# Side-chain replacements in a minibinder against a pentapeptide repeat protein

The target is a pentapeptide repeat-containing protein from the Chryseobacterium group.

Target sequence: MNYFSDQKFTKISTEKLEKADYENCIFTECNFANQDLSDFKFSDCDFKDCDFSNAKIHQTAFRDVVFKNCKMIGLSFDDAHSFNISFKFEGCLLNHSSFYQLDIRKTVFKNCSLQEVDFTEANLSNSFFDDSNLTNAVFDRTILDQANLKNAINFSIDPSKNQLKKTKFAKDNLSGLLDQLQIIIE

Starting binder sequence: MSRSSLSRAERLRERARRLFDAFVARTQDIPLTDEQRERYARAVELYAAGRFEELFDEAKALVIEIF

Backbone model:
């Protein structure tokens, strides 16, 4: 099995990245759109300004990876290798992606677009959603214990269908917990 | 029926539906290209055939073009 460490990859477009284990690597402005990343392993890697649109991530391992300013529309993270999966996202476009049934505790979503994201049955305990847009994101049987939603935008979370023990909200965004009641808040 | 009881195919159909709804909302006042119309026509056929993974791929392609 091939192994690469401490390397920088810049503006790799349409070129095939060798299927291997990458550790402590930096990928900048790389185009992974429509690429098959199945069975790759990324550990302690940074992805900056990368495009993952329509990438295949079946059994892809992500461990302690950071995505900054990445385009990640419609990715199925529930296809990824789930063991020790660990993410941090900053400035990412994640609309329509799925984290279905994943254990992604302590995940950071900072300044992300998470519109229409599926968090059904995900474990998001101790996660953060600062400045992230959750319009139409799906929370159903989701564990959000101790998660920080104080600066989250446009969420709709039914408290009767989700676990919210010690979940943090701002006083002015509590309306996002009431949408199932179909009340009018003026 | 809970979402946890849905098959992978059924989940992909629903995700595709949400992508198509987003595409329609963003393009309702804009003439579609020939390629967009062809993708939509293929999507209708894939839906009728129950080929939901391919349907999801077509839905993503439509939405990716407008972001």
């Amino acid at each position: 099995m091939n192994y690469f460490s401490d390397q920088k990859f810049t503006k790799i477009s349409t070129e095939k990245l060798e299927k291997a284990d990458y550790e402590n690597c930096i990928f900048t402005e790389c185009n992974f759109a429509n690429q098959d990343l199945s069975d790759f392993k990324f550990s302690d890697c940074d992805f900056k300004d990368c495009d993952f649109s329509n990438a295949k991530i079946h059994q892809t391992a992500f461990r302690d990876v950071v995505f900054k300013n990445c385009k990640m529309i419609g990715l199925s993270f529930d296809d990824a290798h789930s063991f020790n999966i660990s993410f941090k996202f900053e400035g990412c476009l994640l609309n329509h992606s799925s984290f279905y049934q994943l254990d992604i505790r302590k995940t950071v979503f900072k300044n992300c677009s998470l519109q229409e994201v599926d968090f059904t049955e995900a474990n998001l305990s101790n996660s953060f959603f600062d400045d992230s847009n959750l319009t139409n994101a799906v929370f159903d049987r989701t564990i959000l214990d101790q998660a920080n939603l104080k600066n989250a935008i446009n969420f709709s979370i039914d408290p009767s269908k989700n676990q919210l023990k010690k979940t943090k909200f701002a006083k002015d965004n509590l309306s996002g917990l009431l949408d199932q009641l179909q009340i009018i808040i003026e | 029926m809970s979402r946890s009881s849905l098959s992978r195919a059924e989940r992909l159909r629903e995700r595709a539906r949400r992508l198509f709804d987003a595409f329609v909302a963003r393009t309702q006042d804009i003439p579609l290209t020939d390629e967009q119309r062809e993708r939509y026509a293929r999507a209708v056929e894939l839906y009728a055939a129950g080929r939901f993974e391919e349907l999801f791929d077509e839905a993503k392609a439509l939405v990716i073009e407008i972001f």

All structures and effects on binding described here are computational predictions, not measurements.

## Proline in place of Arg3

Arg3, in the binder's N-terminal loop, only grazes the target's Val138, Asp140 and Arg141. With proline here, predicted affinity is essentially unchanged. Pro3 makes no lasting contact, suggesting that the arginine contributes little. The starting design remains the parent.

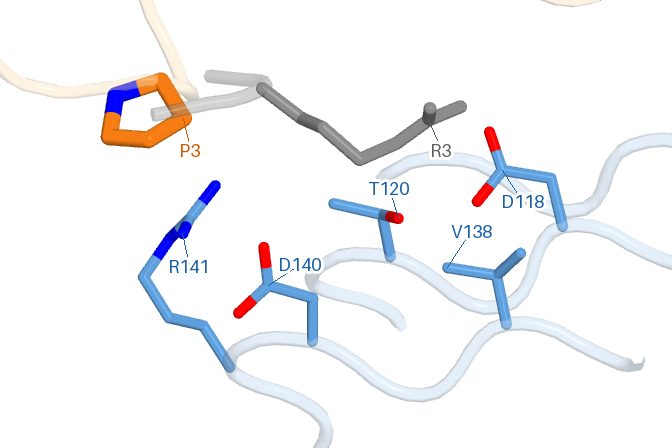
Proline (orange) in place of Arg3 (gray), with the target's residues, including Val138, Asp140 and Arg141, in blue. Dashes in these pictures mark polar contacts in a single prediction; only those that persist from model to model count as bonds in the text.

## Glutamine in place of Arg11

Arg11, in the binder's first helix, rests against the target's Tyr100. Glutamine is predicted to weaken binding greatly and is not kept. The variant cannot be placed reliably on the target. Shorter and neutral, glutamine probably cannot match the way arginine lies against an aromatic ring.

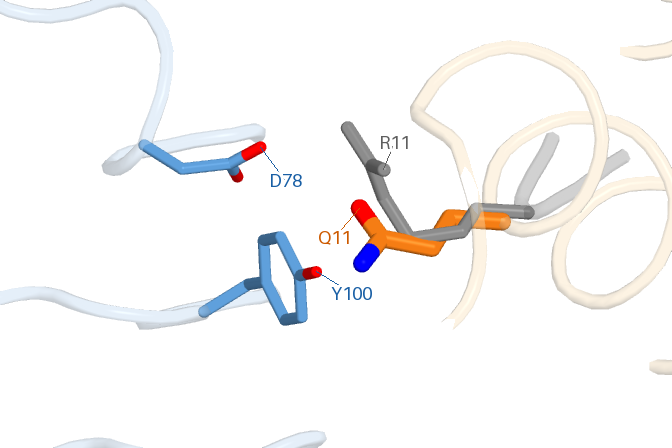
Glutamine in place of Arg11, overlaid on the parent's pose, near the target's Asp78 and Tyr100.

## Lysine in place of Arg15

The binder's Arg15, also in the first helix, hydrogen-bonds to the target's Ser76 and the backbone of Leu75 and His96, and leans on Ser98. Predicted affinity decreases sharply with lysine, and the parent stands. The modelled binding mode becomes uncertain. Since the charge is preserved, the likely loss is arginine's branched guanidinium group, which donates hydrogen bonds in several directions.

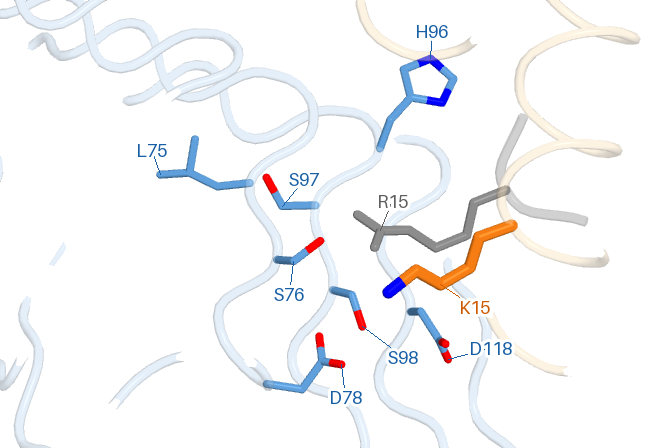
Lysine in place of Arg15, with the target's Leu75, Ser76, His96 and Ser98.

## Glutamine in place of Arg3

This variant puts a neutral, polar residue where the binder's Arg3 skims the target around Arg141. Predicted binding holds level, so the parent is retained. Gln3 finds no steady partner, and the positive charge appears dispensable.

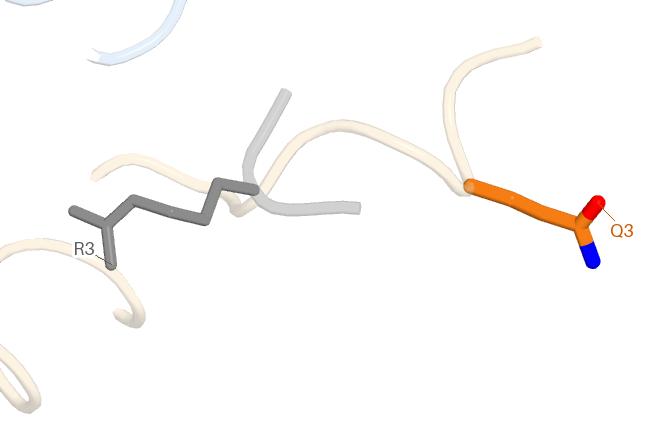
Glutamine in place of Arg3, the parent overlaid on the new pose, with no target residue close enough to draw.

## Leucine in place of Arg3

A hydrophobic side chain now replaces the binder's loosely engaged Arg3. Predicted affinity scarcely moves, and the parent stays. Leu3 also fails to settle against the target, so this position seems to lie outside the working interface.

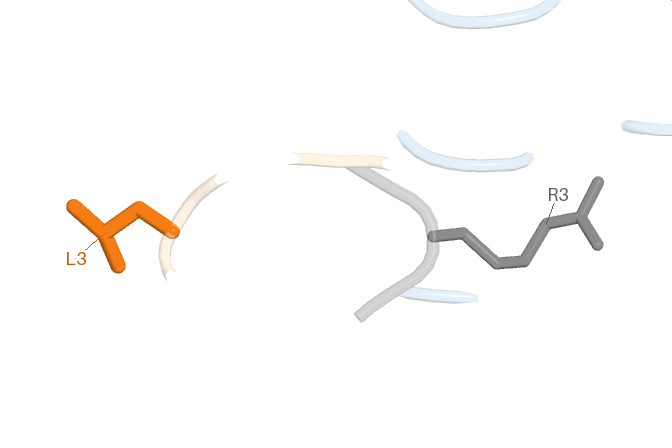
Leucine in place of Arg3, the parent overlaid on the new pose, with no target residue in range.

## Lysine in place of Ile64

Ile64, in the binder's third helix, sits against the target's Ser53, Asn54 and Ile73. Lysine brings a large decrease in predicted affinity and is dropped. No dependable pose emerges. The replacement probably sacrifices nonpolar contact with Ile73 while bringing a positive charge near the target's Lys71.

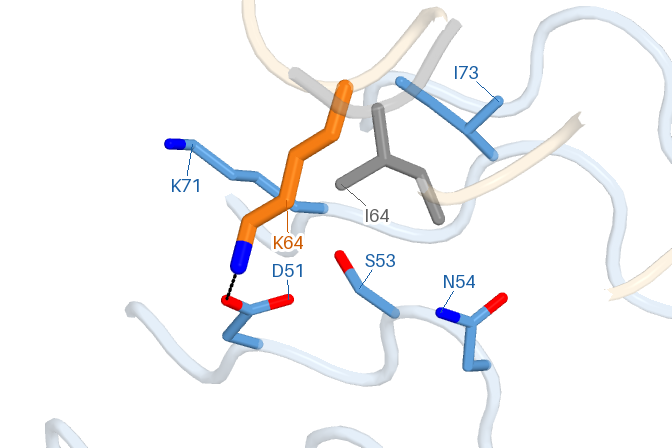
Lysine in place of Ile64, with the target's Ser53, Asn54, Lys71 and Ile73.

## Serine in place of Phe56

The binder's Phe56, in the third helix, only brushes the target's Gly74 and Ser76. Serine is predicted to weaken binding severely and is not adopted. The complex is no longer modelled with confidence. Such faint contacts do not explain the loss; the ring may instead support the binder's own helical packing.

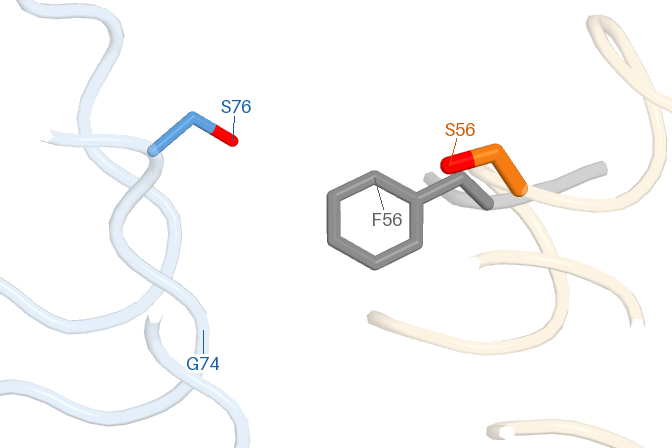
Serine in place of Phe56, beside the target's Gly74 and Ser76.

## Methionine in place of Arg11

Methionine offers a long, uncharged chain where the binder's Arg11 meets the target's Tyr100. Predicted affinity falls steeply, and arginine stays. As with glutamine, the pose is uncertain. Length alone seems insufficient, and the positive charge may matter because the target's Asp78 lies nearby.

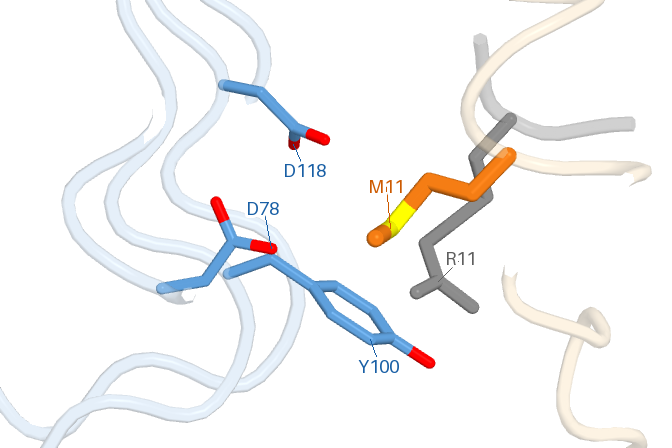
Methionine in place of Arg11, with the target's Asp78 and Tyr100.

## Isoleucine in place of Phe56

Isoleucine keeps a hydrophobic side chain where the binder's Phe56 lightly touches the target's Gly74 and Ser76. Predicted binding is much weaker, and the replacement is discarded. The variant has no well-defined placement. Together with serine, this suggests a need for the ring's size or flat shape.

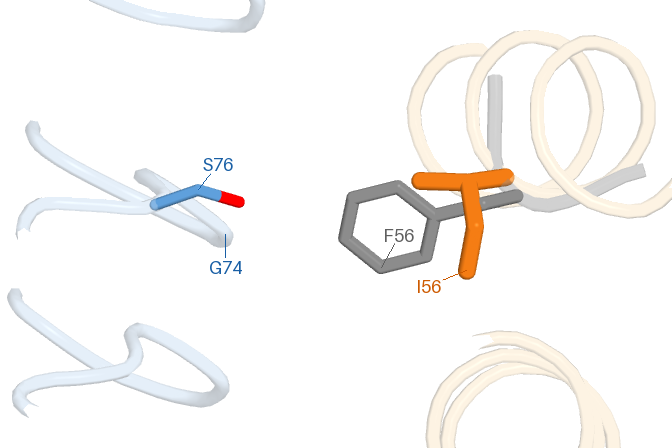
Isoleucine in place of Phe56, overlaid on the parent's pose, near the target's Gly74 and Ser76.

## Methionine in place of Leu19

Leu19, in the binder's first helix, lies against the target's His96. With methionine, predicted affinity increases greatly, and this variant becomes the parent. Met19 keeps the contact, and the binder's Val63 now reaches His96 too. The flexible, unbranched chain may fit the ring better and let the third helix settle closer.

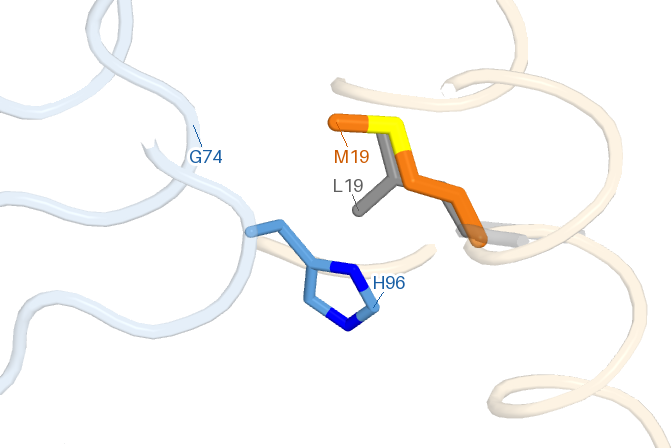
Methionine in place of Leu19, with the target's Gly74 and His96.

## Threonine in place of Val63

In the new parent, the binder's Val63 presses on the target's His96. Threonine is predicted to weaken binding drastically, so valine remains. The variant lacks a trustworthy pose. Because the two residues are similar in shape, the likely cost is a hydroxyl in nonpolar surroundings.

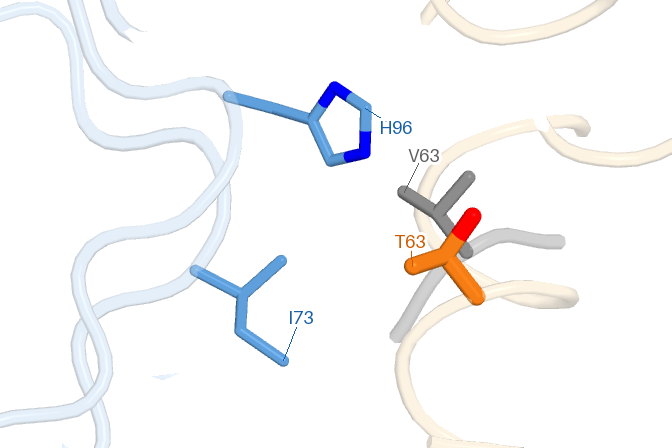
Threonine in place of Val63, with the target's Ile73 and His96.

## Aspartate in place of Arg11

The parent's Arg11 now forms a salt bridge with the target's Asp78 besides touching Tyr100. Aspartate causes a large drop in predicted affinity and is rejected. Its placement is unresolved, but it would plausibly repel Asp78. Every replacement tried here removes both the positive charge and the guanidinium group, so either could be essential.

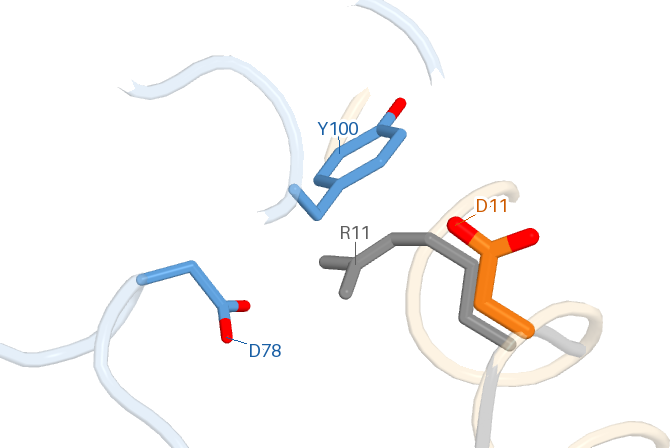
Aspartate in place of Arg11, overlaid on the parent's pose, near the target's Asp78 and Tyr100.

## Serine in place of Met19

This replacement shortens the binder's Met19, which lies against the target's His96. Predicted affinity decreases markedly, and methionine is retained. No convincing complex is obtained. Serine is probably too small and polar to cover the ring as leucine and methionine do.

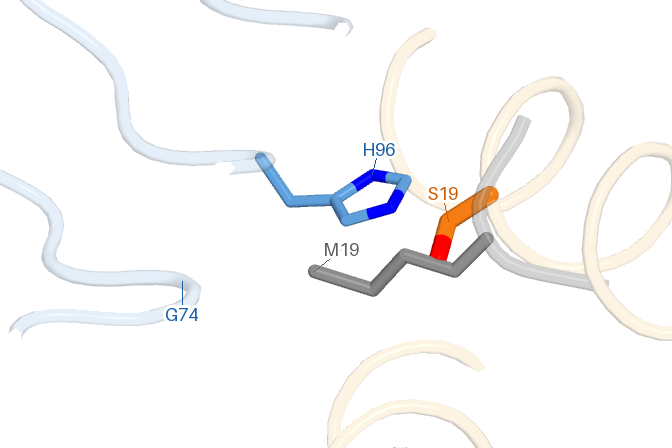
Serine in place of Met19, overlaid on the parent's pose, near the target's Gly74 and His96.

## Leucine in place of Lys60

Lys60, in the binder's third helix, hydrogen-bonds to the target's Asn54 and touches both it and Gly74. Leucine is predicted to strengthen binding and joins Met19 in the parent. Leu60 rests on Asn54 and Ile73, while the binder's Val63 loses contact with His96. Nonpolar contact with Ile73 seems to outweigh the lost hydrogen bond, and removing a charge near the target's Lys56 may help.

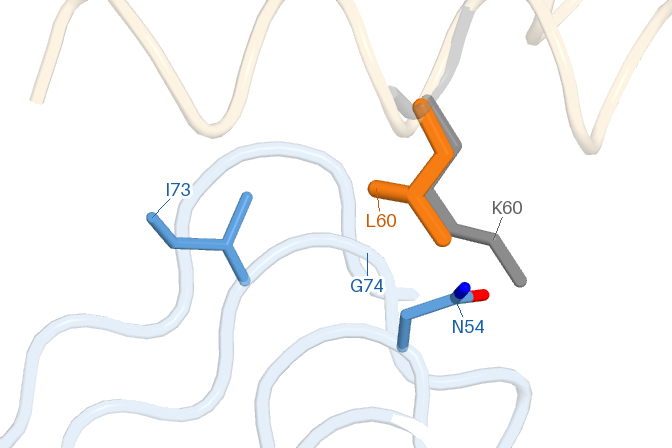
Leucine in place of Lys60, with the target's Asn54, Ile73 and Gly74.

## Aspartate in place of Ser4

In this parent, Ser4 of the N-terminal loop has only glancing contact with the target's Arg141. Aspartate leaves predicted affinity about the same and is not carried forward. Asp4 does form a salt bridge with Arg141, but an exposed ion pair on a flexible loop may be worth little.

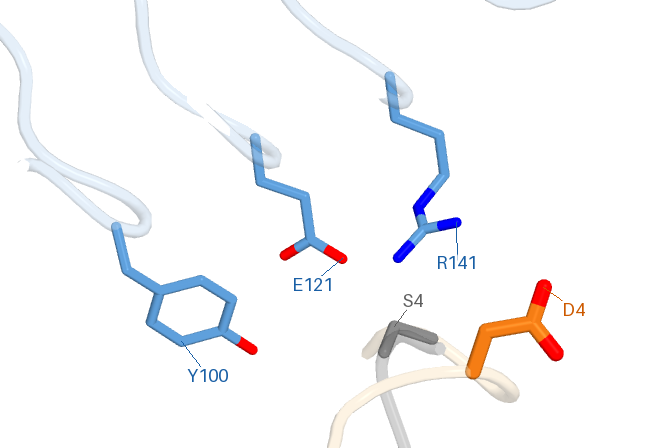
Aspartate in place of Ser4, with the target's Tyr100, Glu121 and Arg141.

## Glutamine in place of Ser2

The binder's Ser2, in the same loop, also just grazes the target's Arg141. Glutamine makes no appreciable difference to predicted binding, and serine stays. Gln2 skims Glu121 and Arg141, apparently too lightly to matter.

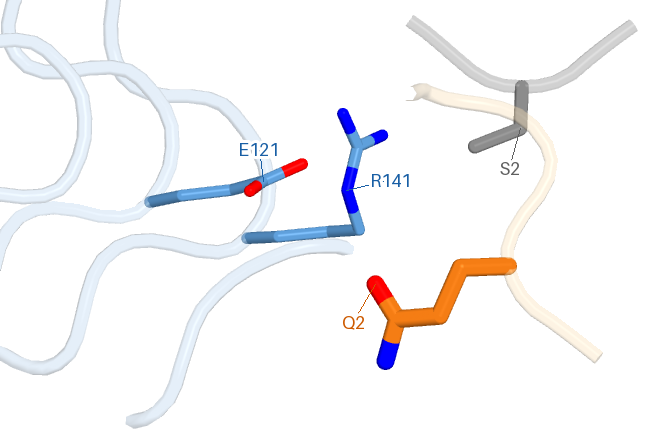
Glutamine in place of Ser2, the parent overlaid on the new pose, near the target's Glu121 and Arg141.

## Proline in place of Arg3, alongside Met19 and Leu60

Proline is revisited in the current parent, whose Arg3 brushes the target's Asp140 and Arg141. Predicted affinity is again largely unaltered, and arginine remains. Pro3 has no persistent contact, consistent with a loop that contributes little.

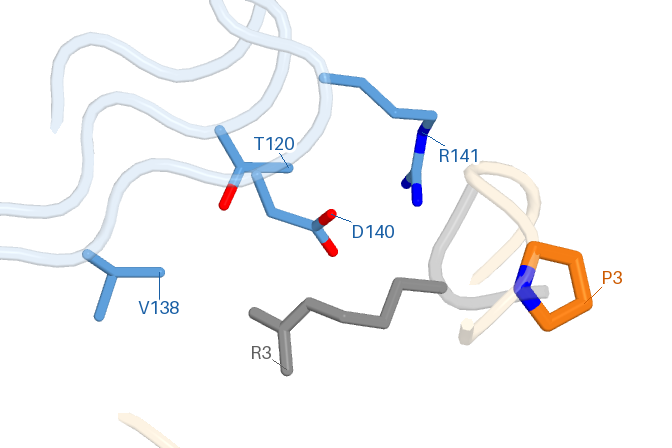
Proline in place of Arg3, with the target's Val138, Asp140 and Arg141.

## Tyrosine in place of Phe67

Phe67, the binder's C-terminal residue, lies beyond the third helix against the target's Ile73 and Asn95. With tyrosine, predicted affinity increases, and the replacement is kept. Tyr67 preserves those contacts and also touches and hydrogen-bonds to His96. The binder's Val63 returns to His96, and its Asp57 regains a salt bridge with the target's Lys56. The added hydroxyl probably anchors the ring and steadies the neighboring helix.

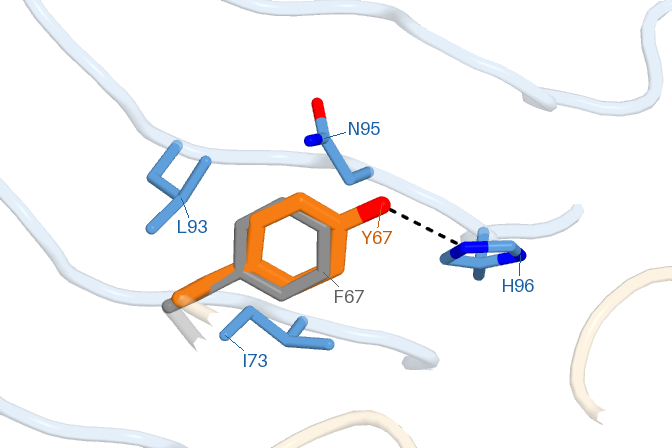
Tyrosine in place of Phe67, with the target's Ile73, Leu93, Asn95 and His96.

## The resulting design

The best design carries Met19, Leu60 and Tyr67. Its interface is modelled with confidence, and it is predicted to bind far more strongly than the starting design.

Final binder sequence: MSRSSLSRAERLRERARRMFDAFVARTQDIPLTDEQRERYARAVELYAAGRFEELFDEALALVIEIY

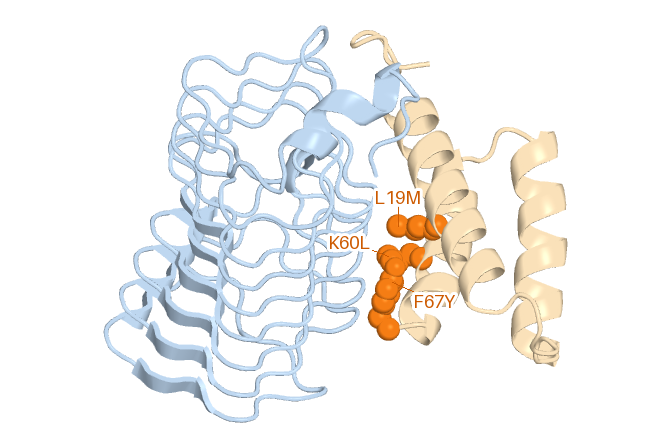
The final complex, with the target in pale blue, the binder in pale orange and the replaced side chains as orange spheres.

## What the target wants from a binder

The predictions favor close coverage of the target's His96 and Ile73. On the binder, this means methionine at 19 and valine at 63 against His96, leucine at 60 and isoleucine at 64 against Ile73, and tyrosine at 67 spanning both.

They also favor arginine at binder positions 11 and 15, the former engaging the target's Asp78 and Tyr100, the latter Ser76 and the His96 backbone. Salt bridges from the binder's Arg8 to Asp79 and Asp57 to Lys56 are present but untested.

The changes to avoid are replacing Arg11 or Arg15, introducing polar side chains at 19, 63 or 64, and shrinking the binder's Phe56, despite its faint target contact. Binder positions 2 to 4 tolerate every replacement tried, but none offers a predicted gain.